# Fitting a helical minibinder to a bacterial RNA-binding protein

How do you grip a surface where charged side chains, exposed backbone and hydrophobic patches lie side by side? Polar groups that lose water need new partners, while nonpolar ones need a close fit. That is the problem posed by this site on the RNA-binding protein SAMN04488025_12223 from Bacillota.

The target sequence, possibly one domain of the protein: MSYEKVKEAKSLLIGTKQTKKAIEQGKVQEVVVAQDADQHVISPVISMCRNRGIAVTYVDSMKELGKACGIEVGAATAAILKE

The starting minibinder, 94 residues long: NIIIDKMLDLFKELIDAFKKVFNDQVQDAMEDFYLSIKSRYERTGTADLSQLKDRGESGEALLKRASKEKPNPELEKKVKAILKRFKKLFRLLQ

Predicted starting complex, target first:
Amino acid sequence: MSYEKVKEAKSLLIGTKQTKKAIEQGKVQEVVVAQDADQHVISPVISMCRNRGIAVTYVDSMKELGKACGIEVGAATAAILKE
Amino acid sequence: NIIIDKMLDLFKELIDAFKKVFNDQVQDAMEDFYLSIKSRYERTGTADLSQLKDRGESGEALLKRASKEKPNPELEKKVKAILKRFKKLFRLLQ
């Protein structure tokens, strides 16, 4: 699916707090969101992206997104940064 | 559900134990995962058992990684105790 974009990204941020901060700073090209994360966790990030025209890609699993990011814990969001 | 309540408390203890060990991104991811499970539980009264199981497995993997980089017997003892209690509680949900 879209895990390839995460694995190939040169510059990546993991986690909703860091993703929100990077969005506010205008540093984010695209955000990848895991659909099995609870909406309370991911909706604020999705709304910020929508309001700013930032692309959002959905993947189905926090577990697999964490693996794609190279960490031993599931990830709800990953931000692909502008070069 | 008292069992899920206790498991979430242990999950929080685990995050706190690793706070000085891992970088901010790993910490942020752990907190997001915790909040995802907690938020669904508070809203619906249910928790996804596969995600609770994944939490336990993730905790063991994180401990192995931390121990490889810098042996820390006090951290290892604390985390193993937390994970042992977590696994006991998970079996009660079965």
């Amino acid at each position: 699916m879209s895990y390839e974009k995460v694995k190939e990204a040169k510059s990546l941020l993991i986690g909703t707090k860091q993703t929100k901060k990077a969005i506010e700073q205008g540093k984010v090209q695209e955000v990848v969101v895991a659909q099995d994360a609870d909406q309370h966790v991911i909706s604020p990030v999705i709304s910020m992206c929508r309001n700013r025209g930032i692309a959002v890609t959905y993947v189905d699993s926090m577990k697999e997104l964490g693996k794609a990011c190279g960490i031993e814990v599931g990830a709800a969001t990953a931000a692909i940064l502008k070069e | 559900n008292i069992i899920i309540d206790k498991m979430l408390d242990l999950f929080k203890e685990l995050i706190d134990a690793f706070k000085k060990v891992f970088n901010d991104q790993v910490q942020d991811a752990m907190e997001d995962f915790y909040l995802s499970i907690k938020s669904r539980y508070e809203r619906t009264g249910t928790a996804d058992l596969s995600q609770l199981k994944d939490r336990g497995e993730s905790g063991e993997a994180l401990l192995k990684r931390a121990s490889k980089e810098k042996p820390n017997p006090e951290l290892e003892k604390k985390v193993k105790a937390i994970l042992k209690r977590f696994k006991k509680l998970f079996r009660l949900l079965q």

All structures and outcomes here are computed rather than measured, with each effect judged from a predicted interface.

The binder meets the target with its second and third helices. Each step makes substitutions in the best design so far, called the parent. Target residues are always labelled as such, and all others belong to the binder.

## 1. p.Phe33Ser and p.Asp48Lys

Phe33 in helix 2 rests against target Met62, while Asp48, in a loop, has no lasting target contact. Would you class these substitutions as affinity-enhancing, affinity-reducing or neutral?

They are predicted to enhance affinity, and this design becomes the parent. Ser33 hydrogen-bonds to the backbone of target Gly74, Arg43 gains target His40, and Ser58 meets target Val73. Lys48 stays out of contact. A smaller residue at 33 may let the helices settle better, though neither substitution is tested alone.

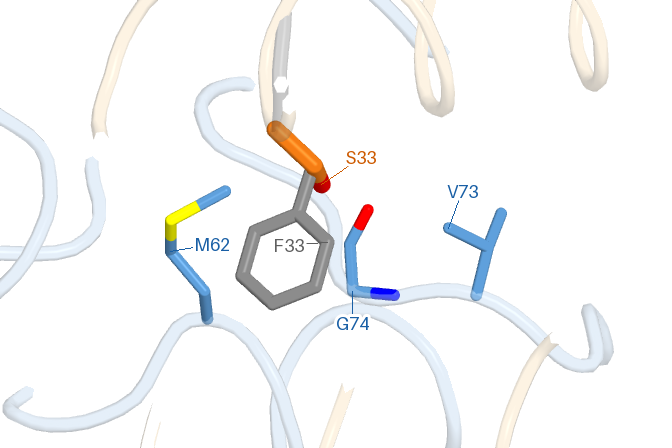
The p.Phe33Ser site, with the old side chain gray, the new one orange, and target Met62, Val73 and Gly74 blue. Throughout, dashed lines are the polar contacts of just the one model drawn; the discussion ignores those that don't recur across predictions.

## 2. p.Gln25Leu and p.Ala29Leu

In helix 2, Gln25 lies against target Leu13 and hydrogen-bonds to the backbone of target Ile14. Ala29 grazes target Ile14, Ile71, Val73 and Gly74. How does a version with two leucines compare?

It probably falls far short of the parent, which stays. No reliable binding arrangement emerges. Leucine's side chain cannot hydrogen-bond, and it may also be too large for position 29.

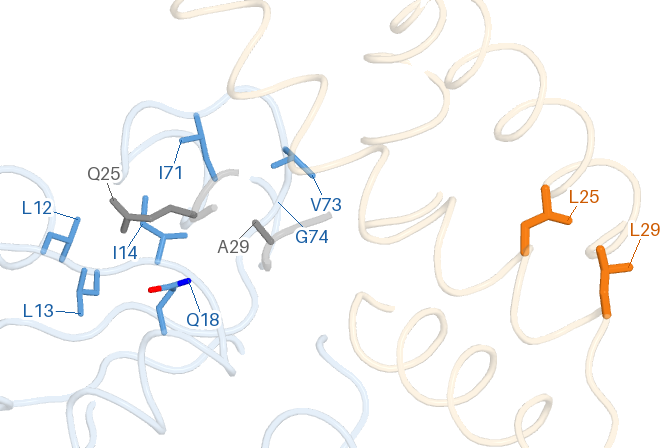
The p.Gln25Leu and p.Ala29Leu variant laid onto the parent's pose, near target Leu13, Ile14 and Val73.

## 3. p.Val26Glu and p.Arg43Met

Val26 in helix 2 brushes target Ile71 and Val73. Further along, Arg43 forms a salt bridge with target Asp38 and hydrogen-bonds to target His40. Do these substitutions favour binding or disfavour it?

The prediction strongly disfavours them, so neither is kept. Glu26 lies against target Ile71, Met43 disengages, and Arg65 loses its salt bridge to target Glu72. Placing a charge beside a hydrophobic patch may be costly, as may losing polar contacts at 43.

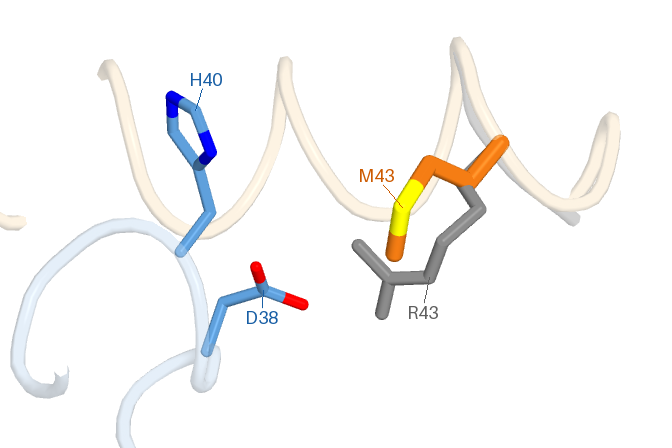
The p.Arg43Met site beside target Asp38 and His40.

## 4. p.Leu35Tyr and p.Leu62Asp

Leu35 in helix 2 just reaches target Val41, and Leu62 in helix 3 leans on target Glu72. Does this pair do anything to binding at all?

Yes, it greatly weakens predicted binding and is dropped. Tyr35 remains marginal, while Asp62 only skims target Glu72 and Val73. Repulsion between the new aspartate and the target glutamate is a plausible cause.

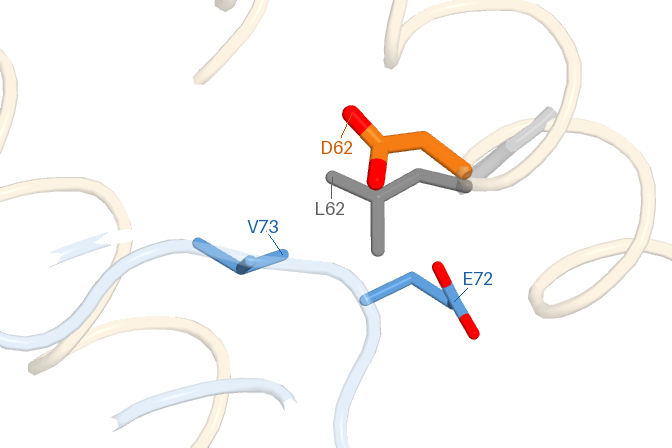
The p.Leu62Asp site beside target Glu72 and Val73.

## 5. p.Ser36Gln and p.Gln51Ile

Ser36 in helix 2 and Gln51 in helix 3 hydrogen-bond to the target backbone at Asp38 and Asp36, respectively. Does replacing them enhance affinity, reduce it or leave it alone?

Computed affinity drops sharply, and the parent stands. Gln36 keeps the bond and presses against target Ala37, Asp38, Val41, Met62 and Ala76, while Ile51 meets target Met62. However, Gln25 trades its hold on target Leu13 and Ile14 for a bond to target Leu12. Extra bulk may shift the whole helix.

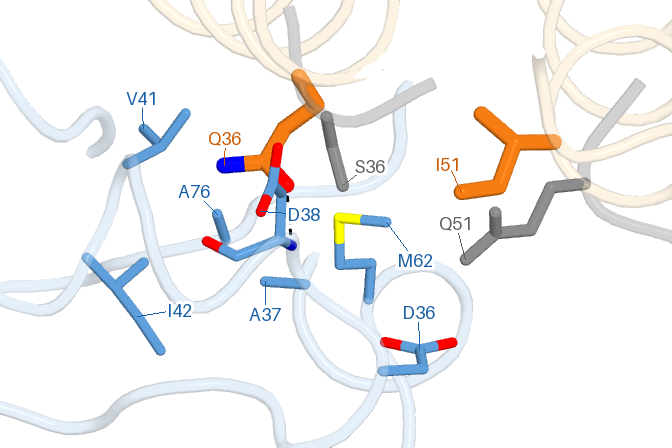
The p.Ser36Gln and p.Gln51Ile sites with target Asp36, Asp38, Val41 and Met62.

## 6. p.Asp32Phe and p.Arg65Lys

Asp32 in helix 2 hydrogen-bonds to the backbone and side chain of target Thr16 and touches target Val41 and Ala76. Arg65 in helix 3 pairs with target Glu72. How does this variant measure up?

It probably underperforms the parent by a wide margin and is set aside. Lys65 preserves the salt bridge. Phe32 reaches further, to target Ala37, Ile42 and Met62, but that packing apparently cannot repay the lost hydrogen bonds.

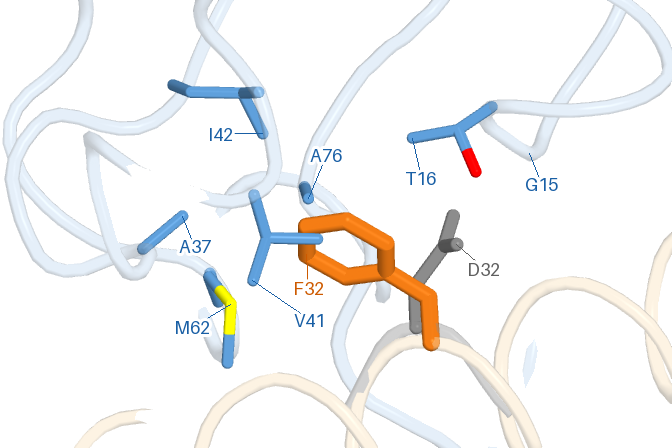
The p.Asp32Phe site among target Thr16, Val41, Ile42 and Met62.

## 7. p.Gln25Phe and p.Ser36Val

Gln25 and Ser36 hold the target backbone at Ile14 and Asp38, far apart along the site. Do hydrophobic replacements help binding or hinder it?

They are predicted to hinder it severely and are discarded. The complex cannot be modelled with confidence. Neither new side chain can hydrogen-bond, so helix 2 may lose its moorings.

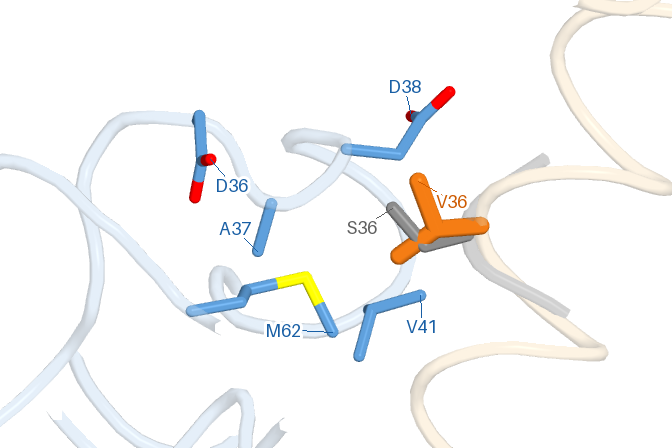
The p.Ser36Val site near target Asp38, Val41 and Met62.

## 8. p.Ala29Phe and p.Ser36His

Ala29 sits lightly against target Ile14 and the loop around target Val73, and Ser36 bonds to the backbone of target Asp38. Do rings at these positions make any difference?

Yes, expected binding is much weaker, and the parent remains. With no dependable placement, there are no new contacts to read. Rings replacing small residues could prop the helix away from the target.

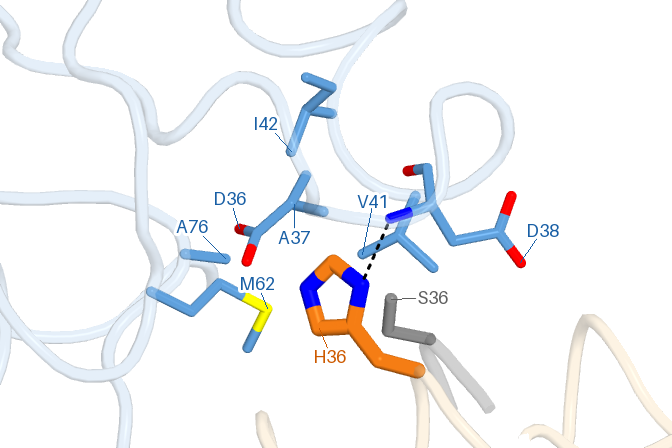
The p.Ser36His site near target Ala37, Asp38, Val41 and Met62.

## 9. p.Asp28Glu and p.Ala29Glu

Asp28 in helix 2 hydrogen-bonds to the backbone of target Thr16, Lys17 and Gln18, where a target helix begins. Neighbouring Ala29 grazes target Ile14 and Val73. Is a pair of glutamates enhancing, reducing or neutral for affinity?

It is strongly reducing in the prediction and is not retained. No convincing complex forms. Position 29 may lack room for a long, charged side chain, although this step cannot separate the substitutions.

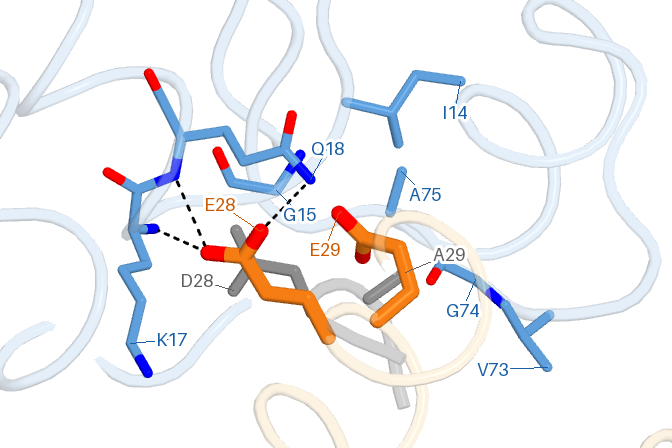
The p.Asp28Glu and p.Ala29Glu sites with target Ile14, Lys17, Gln18 and Val73.

## 10. p.Val26Gly and p.Asp28Thr

Val26 lies at the edge of target Ile71 and Val73, while Asp28 caps the helix starting at target Thr16. How do glycine and threonine fare against them?

They probably do far worse, so the parent continues. The binder's placement is uncertain. Threonine lacks the negative charge that suits a helix's exposed backbone amides, and glycine may loosen the binder's own helix.

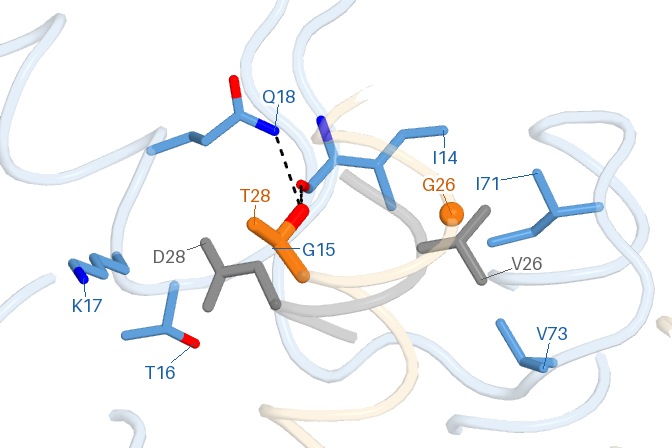
The p.Asp28Thr and p.Val26Gly sites with target Thr16, Lys17, Ile71 and Val73.

## 11. p.Ser33Phe and p.Ser58Gly

Ser33 bonds to the backbone of target Gly74. Ser58 in helix 3 bonds to that of target Glu72 and touches target Val73. Does exchanging these serines favour binding or disfavour it?

It heavily disfavours modelled binding, and both serines stay. Phe33 returns to target Met62, while Gly58 keeps only a faint contact with target Glu72. The result fits a preference for a small residue at 33, but glycine's flexibility and lost packing could also explain it.

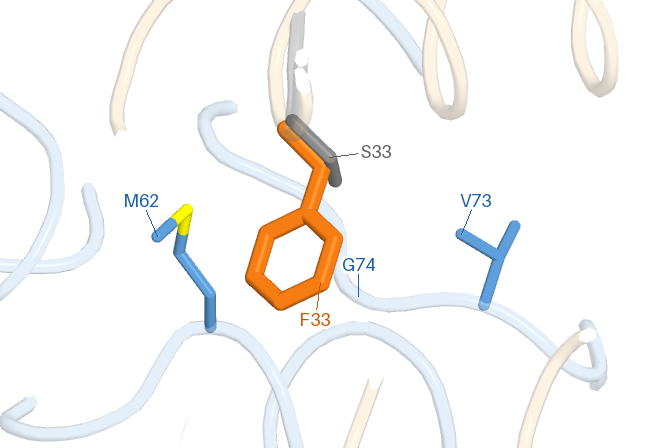
The p.Ser33Phe site beside target Met62, Val73 and Gly74.

## 12. p.Ser36Tyr and p.Asp54Ile

Ser36 holds the backbone of target Asp38, and Asp54 in helix 3 forms a salt bridge with target Lys63. Does binding respond to these substitutions at all?

Yes, it is predicted to weaken greatly, and the pair is dropped. Tyr36 bonds instead to the backbone of target Asp36 and lies against target Ala37, Asp38 and Met62. Ile54 finds no stable partner, and Ser39 loses its bond to target Asp38. Crowding at 36 and disengagement at 54 may both contribute.

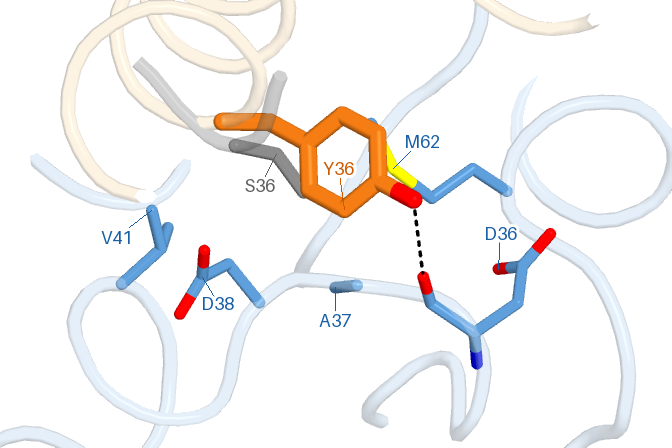
The p.Ser36Tyr site among target Asp36, Ala37, Asp38 and Met62.

## 13. p.Val26Phe and p.Met30Phe

Val26 brushes target Ile71 and Val73, and Met30, one helical turn along, rests on target Val73. Would you expect two phenylalanines to raise, lower or preserve affinity?

They lower predicted affinity, leaving the parent in place. Phe26 meets target Ile71 and Phe30 meets target Val73, but Asp28 loses contacts with target Thr16 and Gln18. The rings may gain their packing by nudging polar groups out of position.

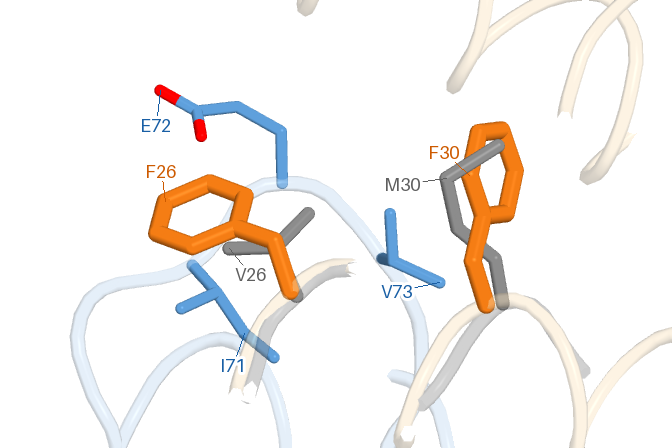
The p.Val26Phe and p.Met30Phe sites beside target Ile71, Glu72 and Val73.

## 14. p.Arg43Asp and p.Asp54Tyr

Arg43 pairs with target Asp38 and bonds to target His40, while Asp54 pairs with target Lys63. How does this variant compare with the parent?

It probably matches the parent, which is retained. Asp43 sits near the like charge of target Asp38 but still bonds to target His40. Tyr54 lies against target Lys63 and Val73. Either the salt bridges contribute little, as is common near solvent, or new packing offsets their loss.

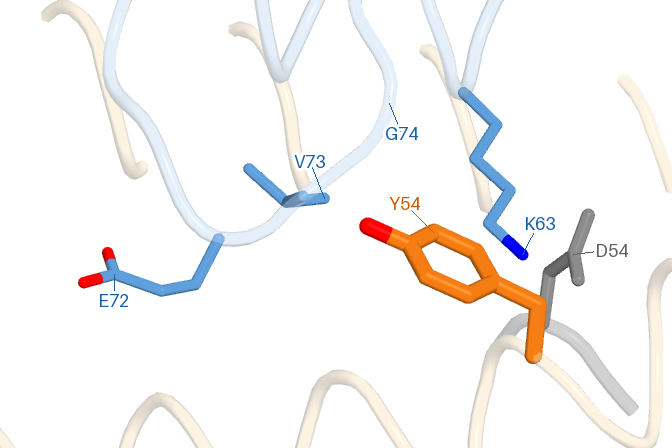
The p.Asp54Tyr site near target Lys63 and Val73.

## 15. p.Ser36Pro and p.Arg40Leu

Ser36 bonds to the backbone of target Asp38, a residue that Arg40, also in helix 2, only just reaches. Do these substitutions work for binding or against it?

They work strongly against it in the prediction and are not kept. Pro36 touches target Asp38 and Val41 without the hydrogen bond, and Leu40 makes no lasting contact. Met30 also leaves target Val73, suggesting that proline distorts the helix.

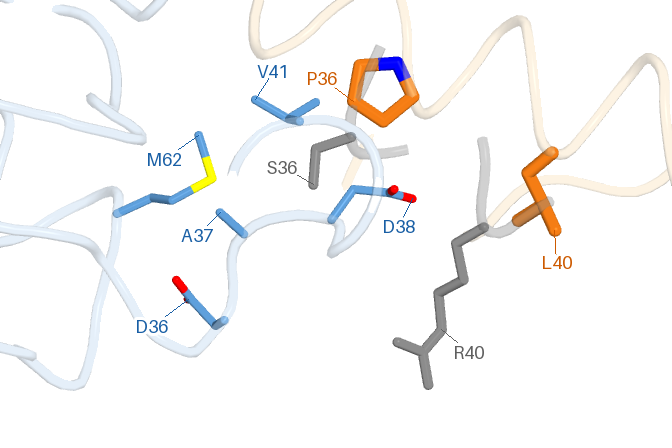
The p.Ser36Pro and p.Arg40Leu sites near target Asp38 and Val41.

## 16. p.Asp28Glu and p.Ser39Phe

Asp28 grips the backbone of target Thr16, Lys17 and Gln18, and Ser39 in helix 2 hydrogen-bonds to target Asp38. Does this pair change binding at all?

Not really: the computed effect is neutral, and the parent stays. Glu28 still bonds to the backbone of target Lys17 and Gln18, while Phe39 settles against target His40 and Val41. Glutamate seems tolerable at 28, which points to Glu29 as the likelier problem in step 9.

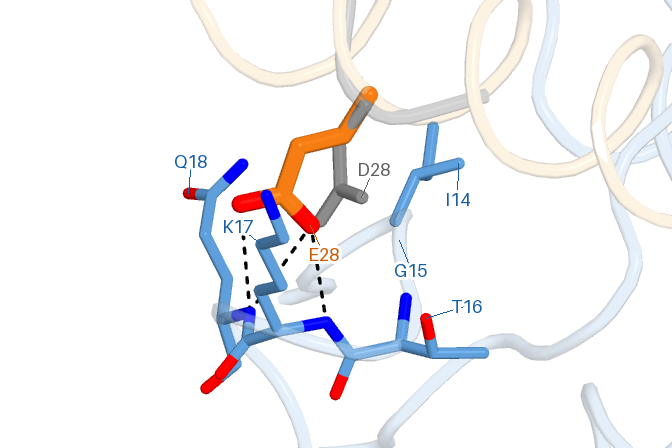
The p.Asp28Glu site beside target Gly15, Thr16, Lys17 and Gln18.

## 17. p.Val26Thr and p.Gln27Ile

Val26 skims target Ile71 and Val73, and its neighbour Gln27 has no regular target partner. Is this pair affinity-enhancing, affinity-reducing or neutral?

It is predicted to be neutral and is not carried forward. Thr26 keeps the same light contacts, perhaps because it resembles valine in shape, and Ile27 stays unengaged. Ser33 loses its bond to target Gly74, so that bond appears dispensable.

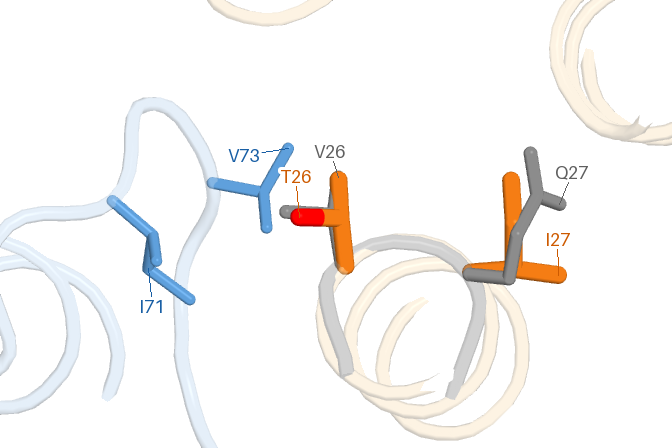
The p.Val26Thr and p.Gln27Ile sites with target Ile71 and Val73.

## 18. p.Val26Thr and p.Ser58Ala

Val26 lightly contacts target Ile71 and Val73. Ser58 bonds to the backbone of target Glu72 and touches target Val73. How does this combination fare against the parent?

It probably outperforms the parent, and both substitutions are kept. Thr26 remains peripheral, while Ala58 gives up the hydrogen bond but stays against target Val73. Alanine suits both a helix and a nonpolar neighbour. Step 17 makes it the likelier contributor, although Thr26 has a different companion there.

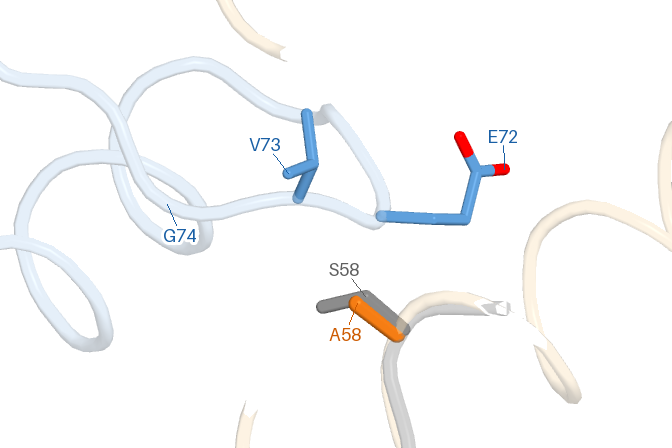
The p.Ser58Ala site beside target Glu72, Val73 and Gly74.

## What this target wants from a binder

The best design comes from step 18 and carries p.Val26Thr, p.Phe33Ser, p.Asp48Lys and p.Ser58Ala. It is predicted to bind far better than the starting design, with a confidently modelled interface.

Its sequence: NIIIDKMLDLFKELIDAFKKVFNDQTQDAMEDSYLSIKSRYERTGTAKLSQLKDRGEAGEALLKRASKEKPNPELEKKVKAILKRFKKLFRLLQ

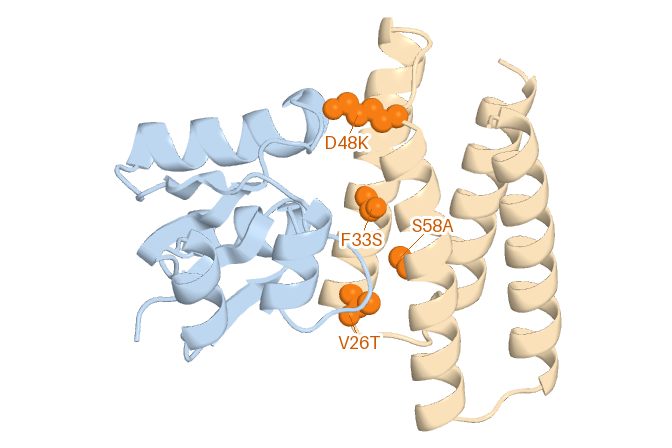
The whole final complex, with the target pale blue, the binder pale orange and side chains that differ from the start as orange spheres.

The predictions favour polar side chains along helix 2 that meet the target's backbone: Gln25 for target Ile14, a carboxylate at 28 for target Lys17 and Gln18, Asp32 for target Thr16, and compact Ser36 for target Asp38. Since substitutions come in pairs, each individual preference is an inference.

Around the target loop from Ile71 to Gly74, they favour small residues, namely Ala29, Ser33 and Ala58, with Met30 and Leu62 supplying nonpolar packing and valine or threonine at 26. Positions 39, 43 and 54 appear more adaptable, tolerating replacements that stay in touch with the target.

The predictions argue against bulk at 29 or 36, acids at 26 or 62, paired rings at 26 and 30, and glycine or proline in the contacting helices. Above all, they favour preserving the hydrogen bonds from positions 25, 28, 32 and 36 over trading them for more hydrophobic contact.